User: The target is the ribosomal processing cysteine protease Prp from Eubacteriales: MTKIRFTLKSGQPVSFLMEGHAGAGLSGNDIVCAALSSAAYMAANTITDVMGVRADAAVSDARFSLSLPDDTPREAIQVMEGLRLHFVQLEDQYPASIQLENTEV

The starting binder is: MAEEAKKENAYLYERFEEAQELLEEGSEESREKAKKIFEEIRDETEKFVNRLMELMREDPENASKYNAMWSVATIMQEYINELLAELN

Predicted structure:
């Protein structure tokens, strides 16, 4: 089970936290987790490396988070929204593997 | 069309997980069963990946659903190919 939380400001995603999971020993090959991570990395790298946004990114064995600063350009927020909608569709297809939350602040 | 694709996706994922459990059992018999399942999934997954690309064009209202399934199916396809190369 991968748990994902997006934090929203005025309906716009400004951070995510992705926490796994079933543990490496259950399947050893969690392809759903791989798909989530691949999309999250692409979005984060687009925001930080392509757009030059100084976002706060943190990666560990079971956690991946990205937090956008208050002055983040709209285009980077749209990348984050694209990621969020992708994860909504993935949760619909893999409800036993993904728990997605959206929290307005 | 989207409900049929969702069912096919679930079937392939369940077969993939079954084969993974058989590999984890570690017996020669379970290994041979897993190999047969991976060989079936390989061909079925390839066809499904192509079908999802067709569905994105034929049913663009559901393209985001097909794209989400496609993203996992392509990873599964690559993993199966690597596994079968190692098992042989």
């Amino acid at each position: 089970m991968t748990k994902i939380r997006f934090t929203l400001k005025s309906g716009q995603p400004v951070s995510f936290l992705m926490e796994g999971h079933a543990g490496a020993g259950l399947s050893g090959n969690d392809i759903v987790c791989a798909a989530l991570s691949s999309a999250a990395y692409m979005a984060a790298n687009t925001i930080t490396d392509v757009m030059g946004v100084r976002a706060d990114a943190a990666v560990s064995d079971a956690r991946f988070s990205l937090s956008l600063p208050d002055d983040t350009p709209r285009e980077a927020i749209q990348v984050m929204e694209g990621l969020r909608l992708h994860f909504v569709q993935l949760e619909d297809q893999y409800p036993a593997s993904i728990q997605l939350e959206n929290t307005e602040v | 069309m989207a409900e049929e694709a969702k069912k096919e996706n679930a079937y392939l994922y369940e077969r993939f997980e079954e084969a993974q459990e058989l590999l984890e059992e570690g017996s020669e018999e379970s290994r041979e069963k897993a190999k047969k399942i991976f060989e079936e999934i390989r061909d079925e997954t390839e066809k499904f990946v192509n079908r999802l690309m067709e569905l994105m064009r034929e049913d663009p209202e559901n393209a985001s659903k097909y794209n989400a399934m496609w993203s996992v199916a392509t990873i599964m396809q690559e993993y199966i190919n690597e596994l079968l190369a190692e098992l042989n």

How does it sit?

Model: It binds through helices 1 and 3 in the model. On helix 1, Lys6 forms a salt bridge with target Asp92, Asn9 hydrogen-bonds to target Tyr94, and Tyr13 and Phe16 rest on target Ile31. From helix 3, Val72, Ile75 and Met76 also meet Ile31, while Ala68 and Met69 lie against the target's Gln89, Leu90 and Gln93. All structures and binding outcomes here are computed, not measured.

User: What happens with aspartate in place of the binder's Asn9 and tyrosine in place of Phe16?

Model: The mutant scores far above the start and becomes the parent for further mutations. Asp9 keeps the hydrogen bond to target Tyr94, adds one to Gln93 and nestles against both, while Tyr16 covers target Ile31 as phenylalanine does. The carboxylate, a good hydrogen-bond acceptor, may help, but the mutations are not tested separately.

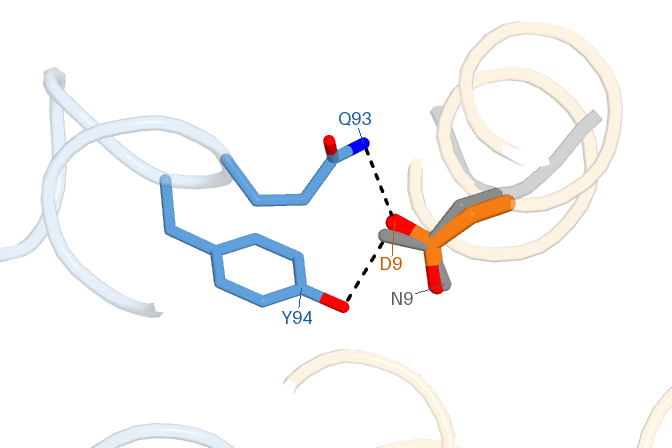
Aspartate in place of Asn9 beside Gln93 and Tyr94, with the old side chain gray, the new one orange and target residues blue. Throughout, dashed lines are the polar contacts of just the one model drawn; the discussion ignores those that don't recur across predictions.

User: Arginine in place of Lys6, with alanine in place of Ile75?

Model: Predicted binding goes down. Arg6 keeps the salt bridge to target Asp92 and adds hydrogen bonds, but Ala75 reaches only Ile31, where isoleucine also covers the target's Ala34 and Ala35. Lost hydrophobic contact is a plausible cause.

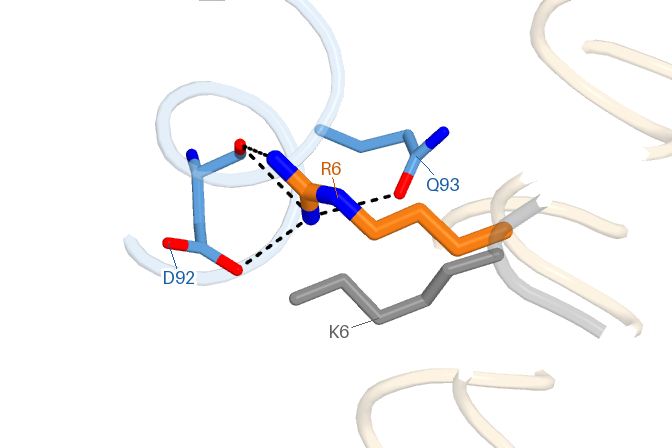
Arginine in place of Lys6, near target Asp92 and Gln93.

User: How about valine in place of Ala68 and isoleucine in place of Val72?

Model: That is a large predicted loss. Val68 still meets target Gln89 and Leu90, and Ile72 adds Val32 and Leu90, but the binder's Tyr13 leaves target Ile31 and Val32. The extra bulk may force the binder to sit differently.

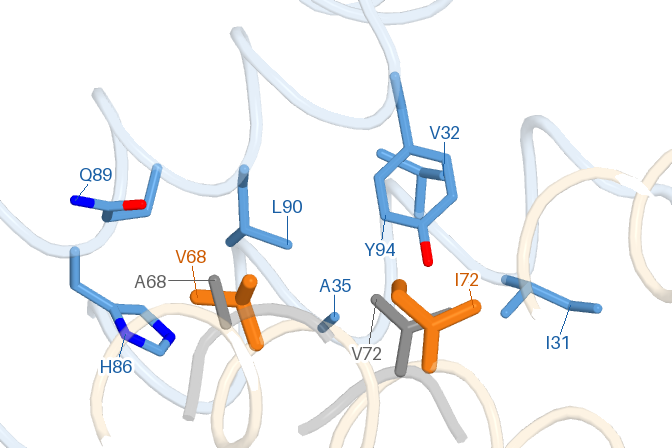
Valine in place of Ala68 and isoleucine in place of Val72, among target Ile31, Val32, Gln89, Leu90 and Tyr94.

User: Leucine in place of Glu24 and isoleucine in place of Met76?

Model: This mutant scores far below the parent. Leu24 gives up a faint contact with target Leu26. Ile76 still touches target Ile31, though the binder's Tyr13 and Val72 no longer do. A branched side chain may fit less well than flexible methionine, but neither mutation is isolated.

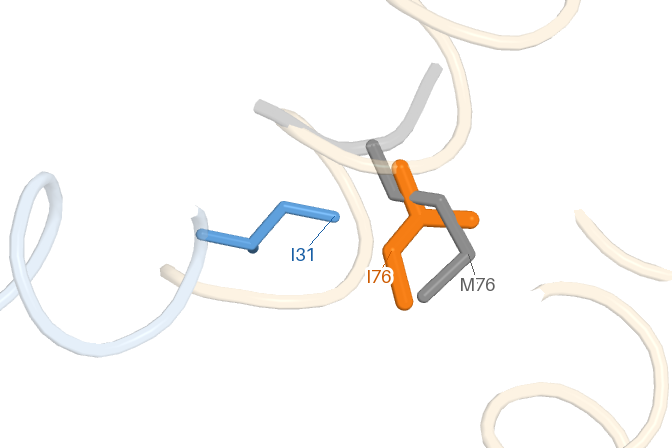
Isoleucine in place of Met76, beside target Ile31.

User: What about phenylalanine in place of Gln20 and tyrosine in place of Glu24?

Model: Computed binding holds about level, so the parent stays. Phe20 leans on target Ser27, which glutamine only grazes, and Tyr24 finds no lasting partner. Rings beside this loop seem to add little.

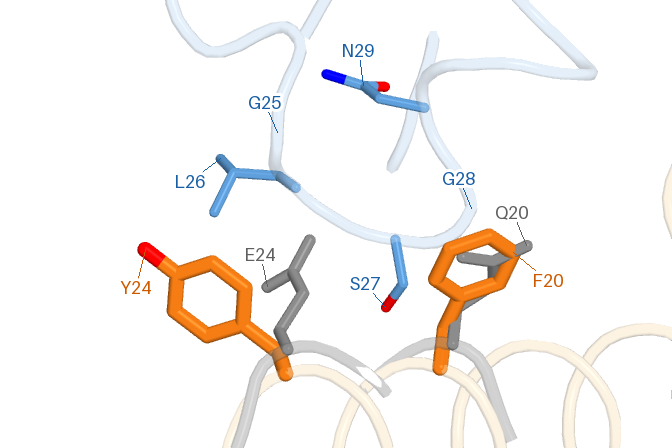
Phenylalanine in place of Gln20 and tyrosine in place of Glu24, along the target's Gly25 to Asn29.

User: And valine in place of Asp9, again with tyrosine in place of Glu24?

Model: It is predicted to bind much worse. Tyr24 now touches target Leu26, and Val9 still meets Tyr94, but valine cannot make aspartate's hydrogen bonds to Gln93 and Tyr94. Since Tyr24 is tolerated in the previous mutant, position 9 is the likelier cause.

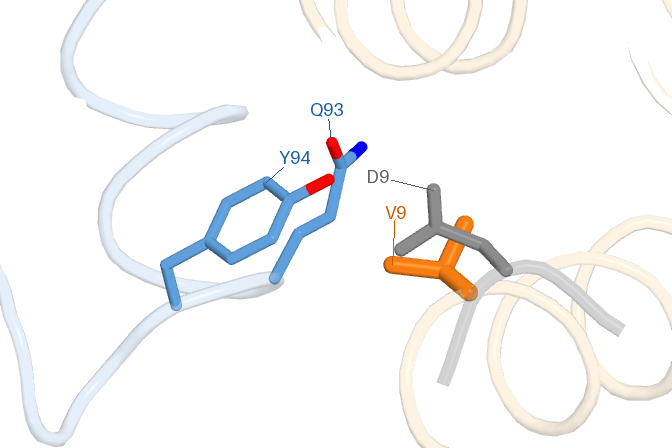
Valine in place of Asp9, by target Gln93 and Tyr94.

User: Isoleucine in place of Arg57, plus lysine in place of Tyr79?

Model: The prediction is essentially unchanged, and neither is kept. Position 57, on helix 2, has no regular target contact with either side chain. Nor does Tyr79 in this parent, and Lys79 only brushes the target's Asn29 and Ile31.

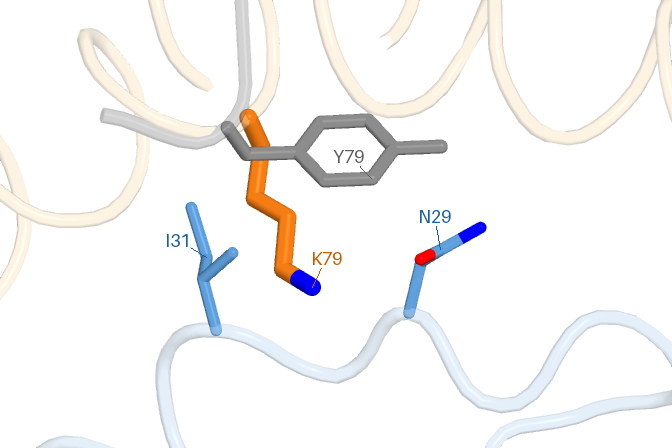
Lysine in place of Tyr79, near target Asn29 and Ile31.

User: What does asparagine in place of Asp9 do, together with valine in place of Tyr13?

Model: Computed binding falls sharply. The model cannot place this mutant reliably, so its contacts are unknown. It gives up the aspartate and a ring that covers target Ile31, Val32 and Tyr94 and hydrogen-bonds to Ser97. The starting design docks with Asn9, so losing the ring may be what unsettles the pose.

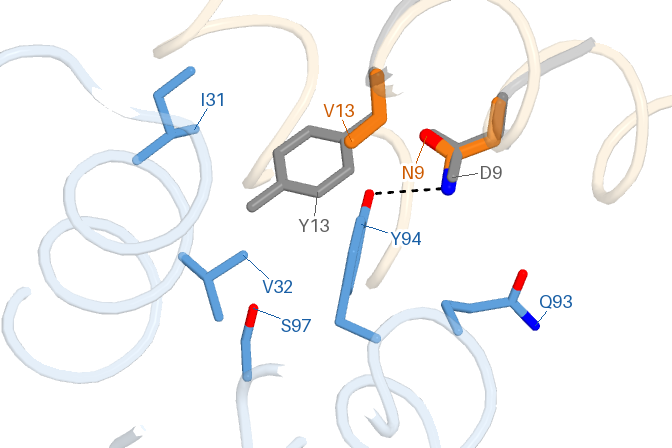
Asparagine in place of Asp9 and valine in place of Tyr13, with target Ile31, Val32, Gln93, Tyr94 and Ser97.

User: Arginine in place of Lys6, this time with proline in place of Ile75?

Model: The result is a large predicted loss. Arg6 lacks the salt bridge to target Asp92 here, and Pro75 keeps Ile31 but loses Ala34 and Ala35. Proline also has no backbone NH, so it may distort helix 3.

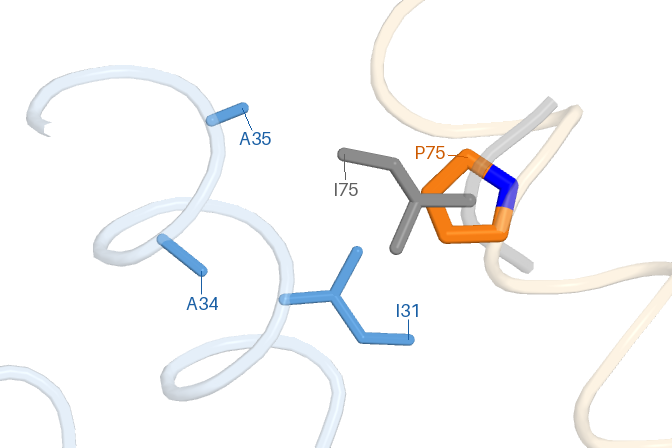
Proline in place of Ile75, facing target Ile31, Ala34 and Ala35.

User: Tryptophan in place of Tyr16 and alanine in place of Ser64?

Model: The mutant scores below the parent. Trp16 keeps target Ile31 and adds Leu26, hydrogen-bonding to its backbone, while Ala64 settles against target Gln89. The binder's Tyr13 slips off Ile31 and Val32, so the larger ring may gain contacts at a neighbour's expense.

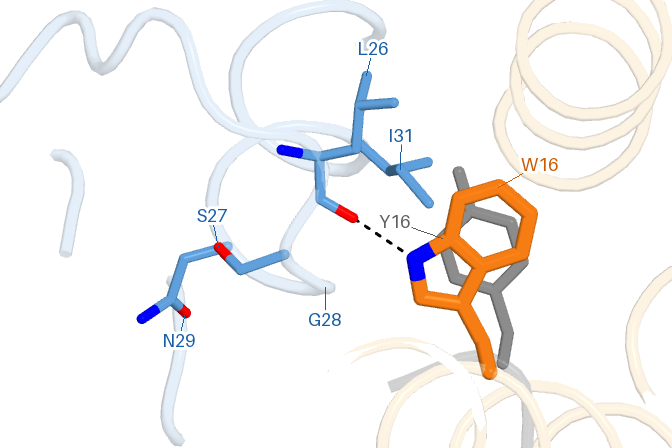
Tryptophan in place of Tyr16, beside the target's Leu26 to Asn29 and Ile31.

User: How does asparagine in place of Ala68 fare, with alanine in place of Ser71?

Model: It is predicted to bind far worse, and no dependable pose emerges. In the parent, Ala68 sits against target Gln89 and Leu90, while Ser71 only skims Ala35, His86 and Leu90. Both larger residues tried at 68 accompany losses, which suggests limited room, though each comes with a second mutation.

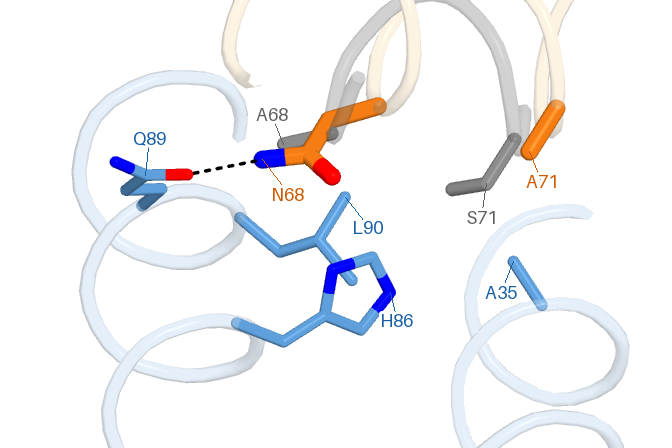
Asparagine in place of Ala68 and alanine in place of Ser71, opposite target Ala35, His86, Gln89 and Leu90.

User: Phenylalanine in place of Tyr13 and isoleucine in place of Met69?

Model: Computed binding goes up, and this mutant becomes the parent. Phe13 gives up target Ser97 and Ile31, keeps Val32 and Tyr94, and gains Gly28. Ile69 rests on target Gln93 as methionine does. The binder's Tyr16 and Gln20 now hydrogen-bond to the backbone of target Leu26, which may contribute. Similar shifts around Ile31 and Leu26 occur in poorer mutants, however, so the contacts do not fully explain the gain.

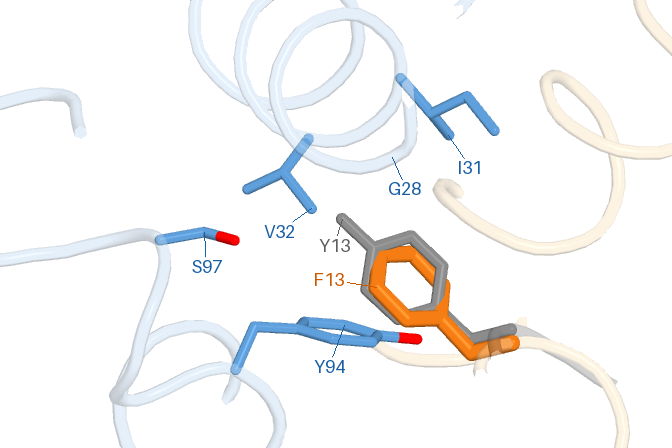
Phenylalanine in place of Tyr13, among target Gly28, Ile31, Val32, Tyr94 and Ser97.

User: On that parent, arginine in place of Lys6 and lysine in place of Tyr79?

Model: Predicted binding drops steeply. Lys79 touches target Leu26 and Ile31, as Tyr79 does in this parent. But Arg6 loses the salt bridge to target Asp92, and the binder's Lys65 loses its own, along with a hydrogen bond to Gln89. Those lost charge pairs may matter, as may putting a charge beside hydrophobic residues that position 79 now contacts.

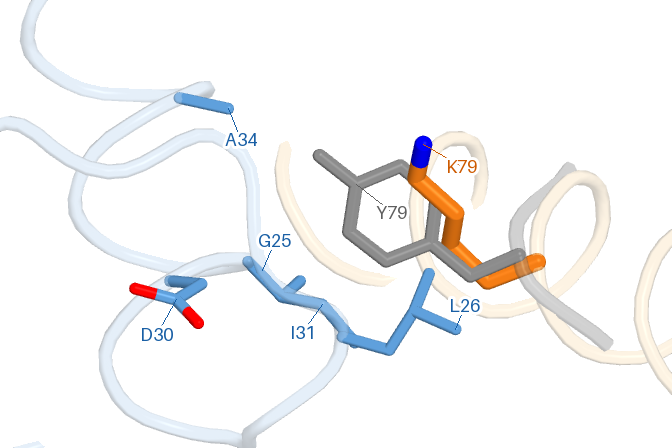
Lysine in place of Tyr79, near target Leu26, Asp30 and Ile31.

User: Glutamine in place of Glu17, with alanine in place of Ile75?

Model: This one scores well below the parent. Gln17 loosens glutamate's contact with target Gly28. Ala75 hardly reaches target Ile31 and leaves Ala34 and Ala35 altogether, again suggesting that a methyl group is too short.

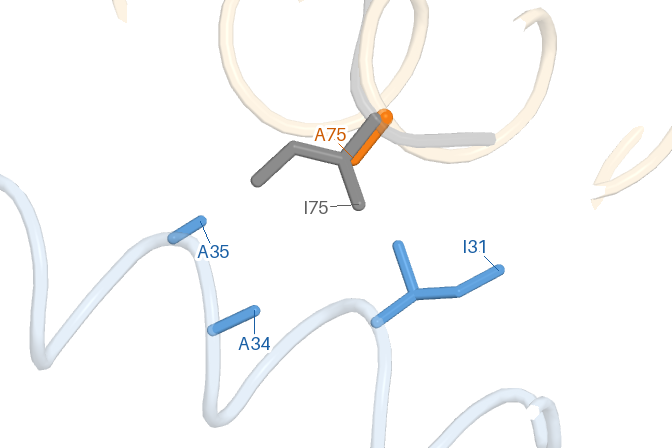
Alanine in place of Ile75, opposite target Ile31, Ala34 and Ala35.

User: Arginine in place of Ala10 and alanine in place of the binder's Glu32?

Model: There is no clear predicted change, so the parent stands. Either residue at 10 only grazes target Gln93, and position 32 on helix 2 makes no stable contact before or after.

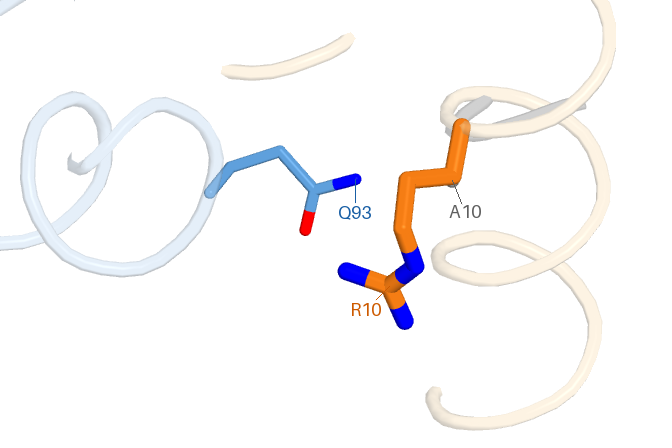
Arginine in place of Ala10, near target Gln93.

User: Alanine in place of Ile75, with arginine in place of Leu83?

Model: The mutant is predicted to bind worse. Arg83 keeps leucine's contact with target Leu26, though the binder's Gln20 loses its hydrogen bond there. Ala75 again abandons target Ala34 and Ala35. Three mutants with Ala75 decline, each with a different partner mutation, which points to the missing isoleucine.

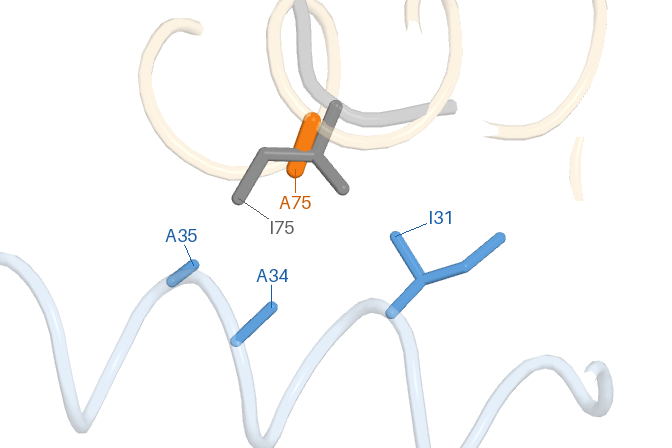
Alanine in place of Ile75, across from target Ile31, Ala34 and Ala35.

User: Which design is best overall, and what does this target want?

Model: The best carries Asp9, Phe13, Tyr16 and Ile69. It scores far above the start, with a confidently modelled interface: MAEEAKKEDAYLFERYEEAQELLEEGSEESREKAKKIFEEIRDETEKFVNRLMELMREDPENASKYNAIWSVATIMQEYINELLAELN

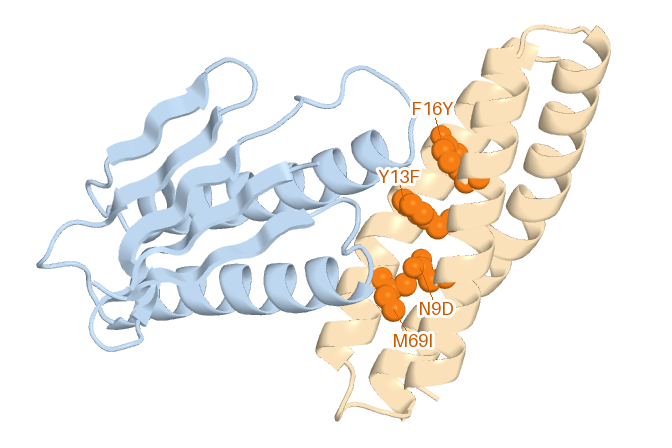
The final complex, with the target pale blue, the binder pale orange and side chains that differ from the start as orange spheres.

The predictions favor a hydrophobic face with polar anchors beside it, although paired mutations leave individual contributions uncertain. Ile75 spans the target's Ile31, Ala34 and Ala35, supported by Met76 on Ile31. Aromatic rings suit binder positions 13 and 16: phenylalanine against target Val32 and Tyr94, and tyrosine against Ile31 and Leu26, with a hydrogen bond to the Leu26 backbone. Binder Tyr79 and Leu83 also cover Leu26.

On the polar side, the models favor Asp9 hydrogen-bonding to target Gln93 and Tyr94, and lysines at 6 and 65 pairing with target Asp92. Nearby, compact Ala68 and Val72 fit against target Leu90 and Tyr94, and Ile69 rests on Gln93.

They disfavor mutants with alanine or proline at 75, valine at 9 or 13, extra bulk at 68 or 72, tryptophan at 16, isoleucine at 76 or arginine at 6. The changes tried at binder positions 10, 20, 32 and 57 offer no predicted benefit.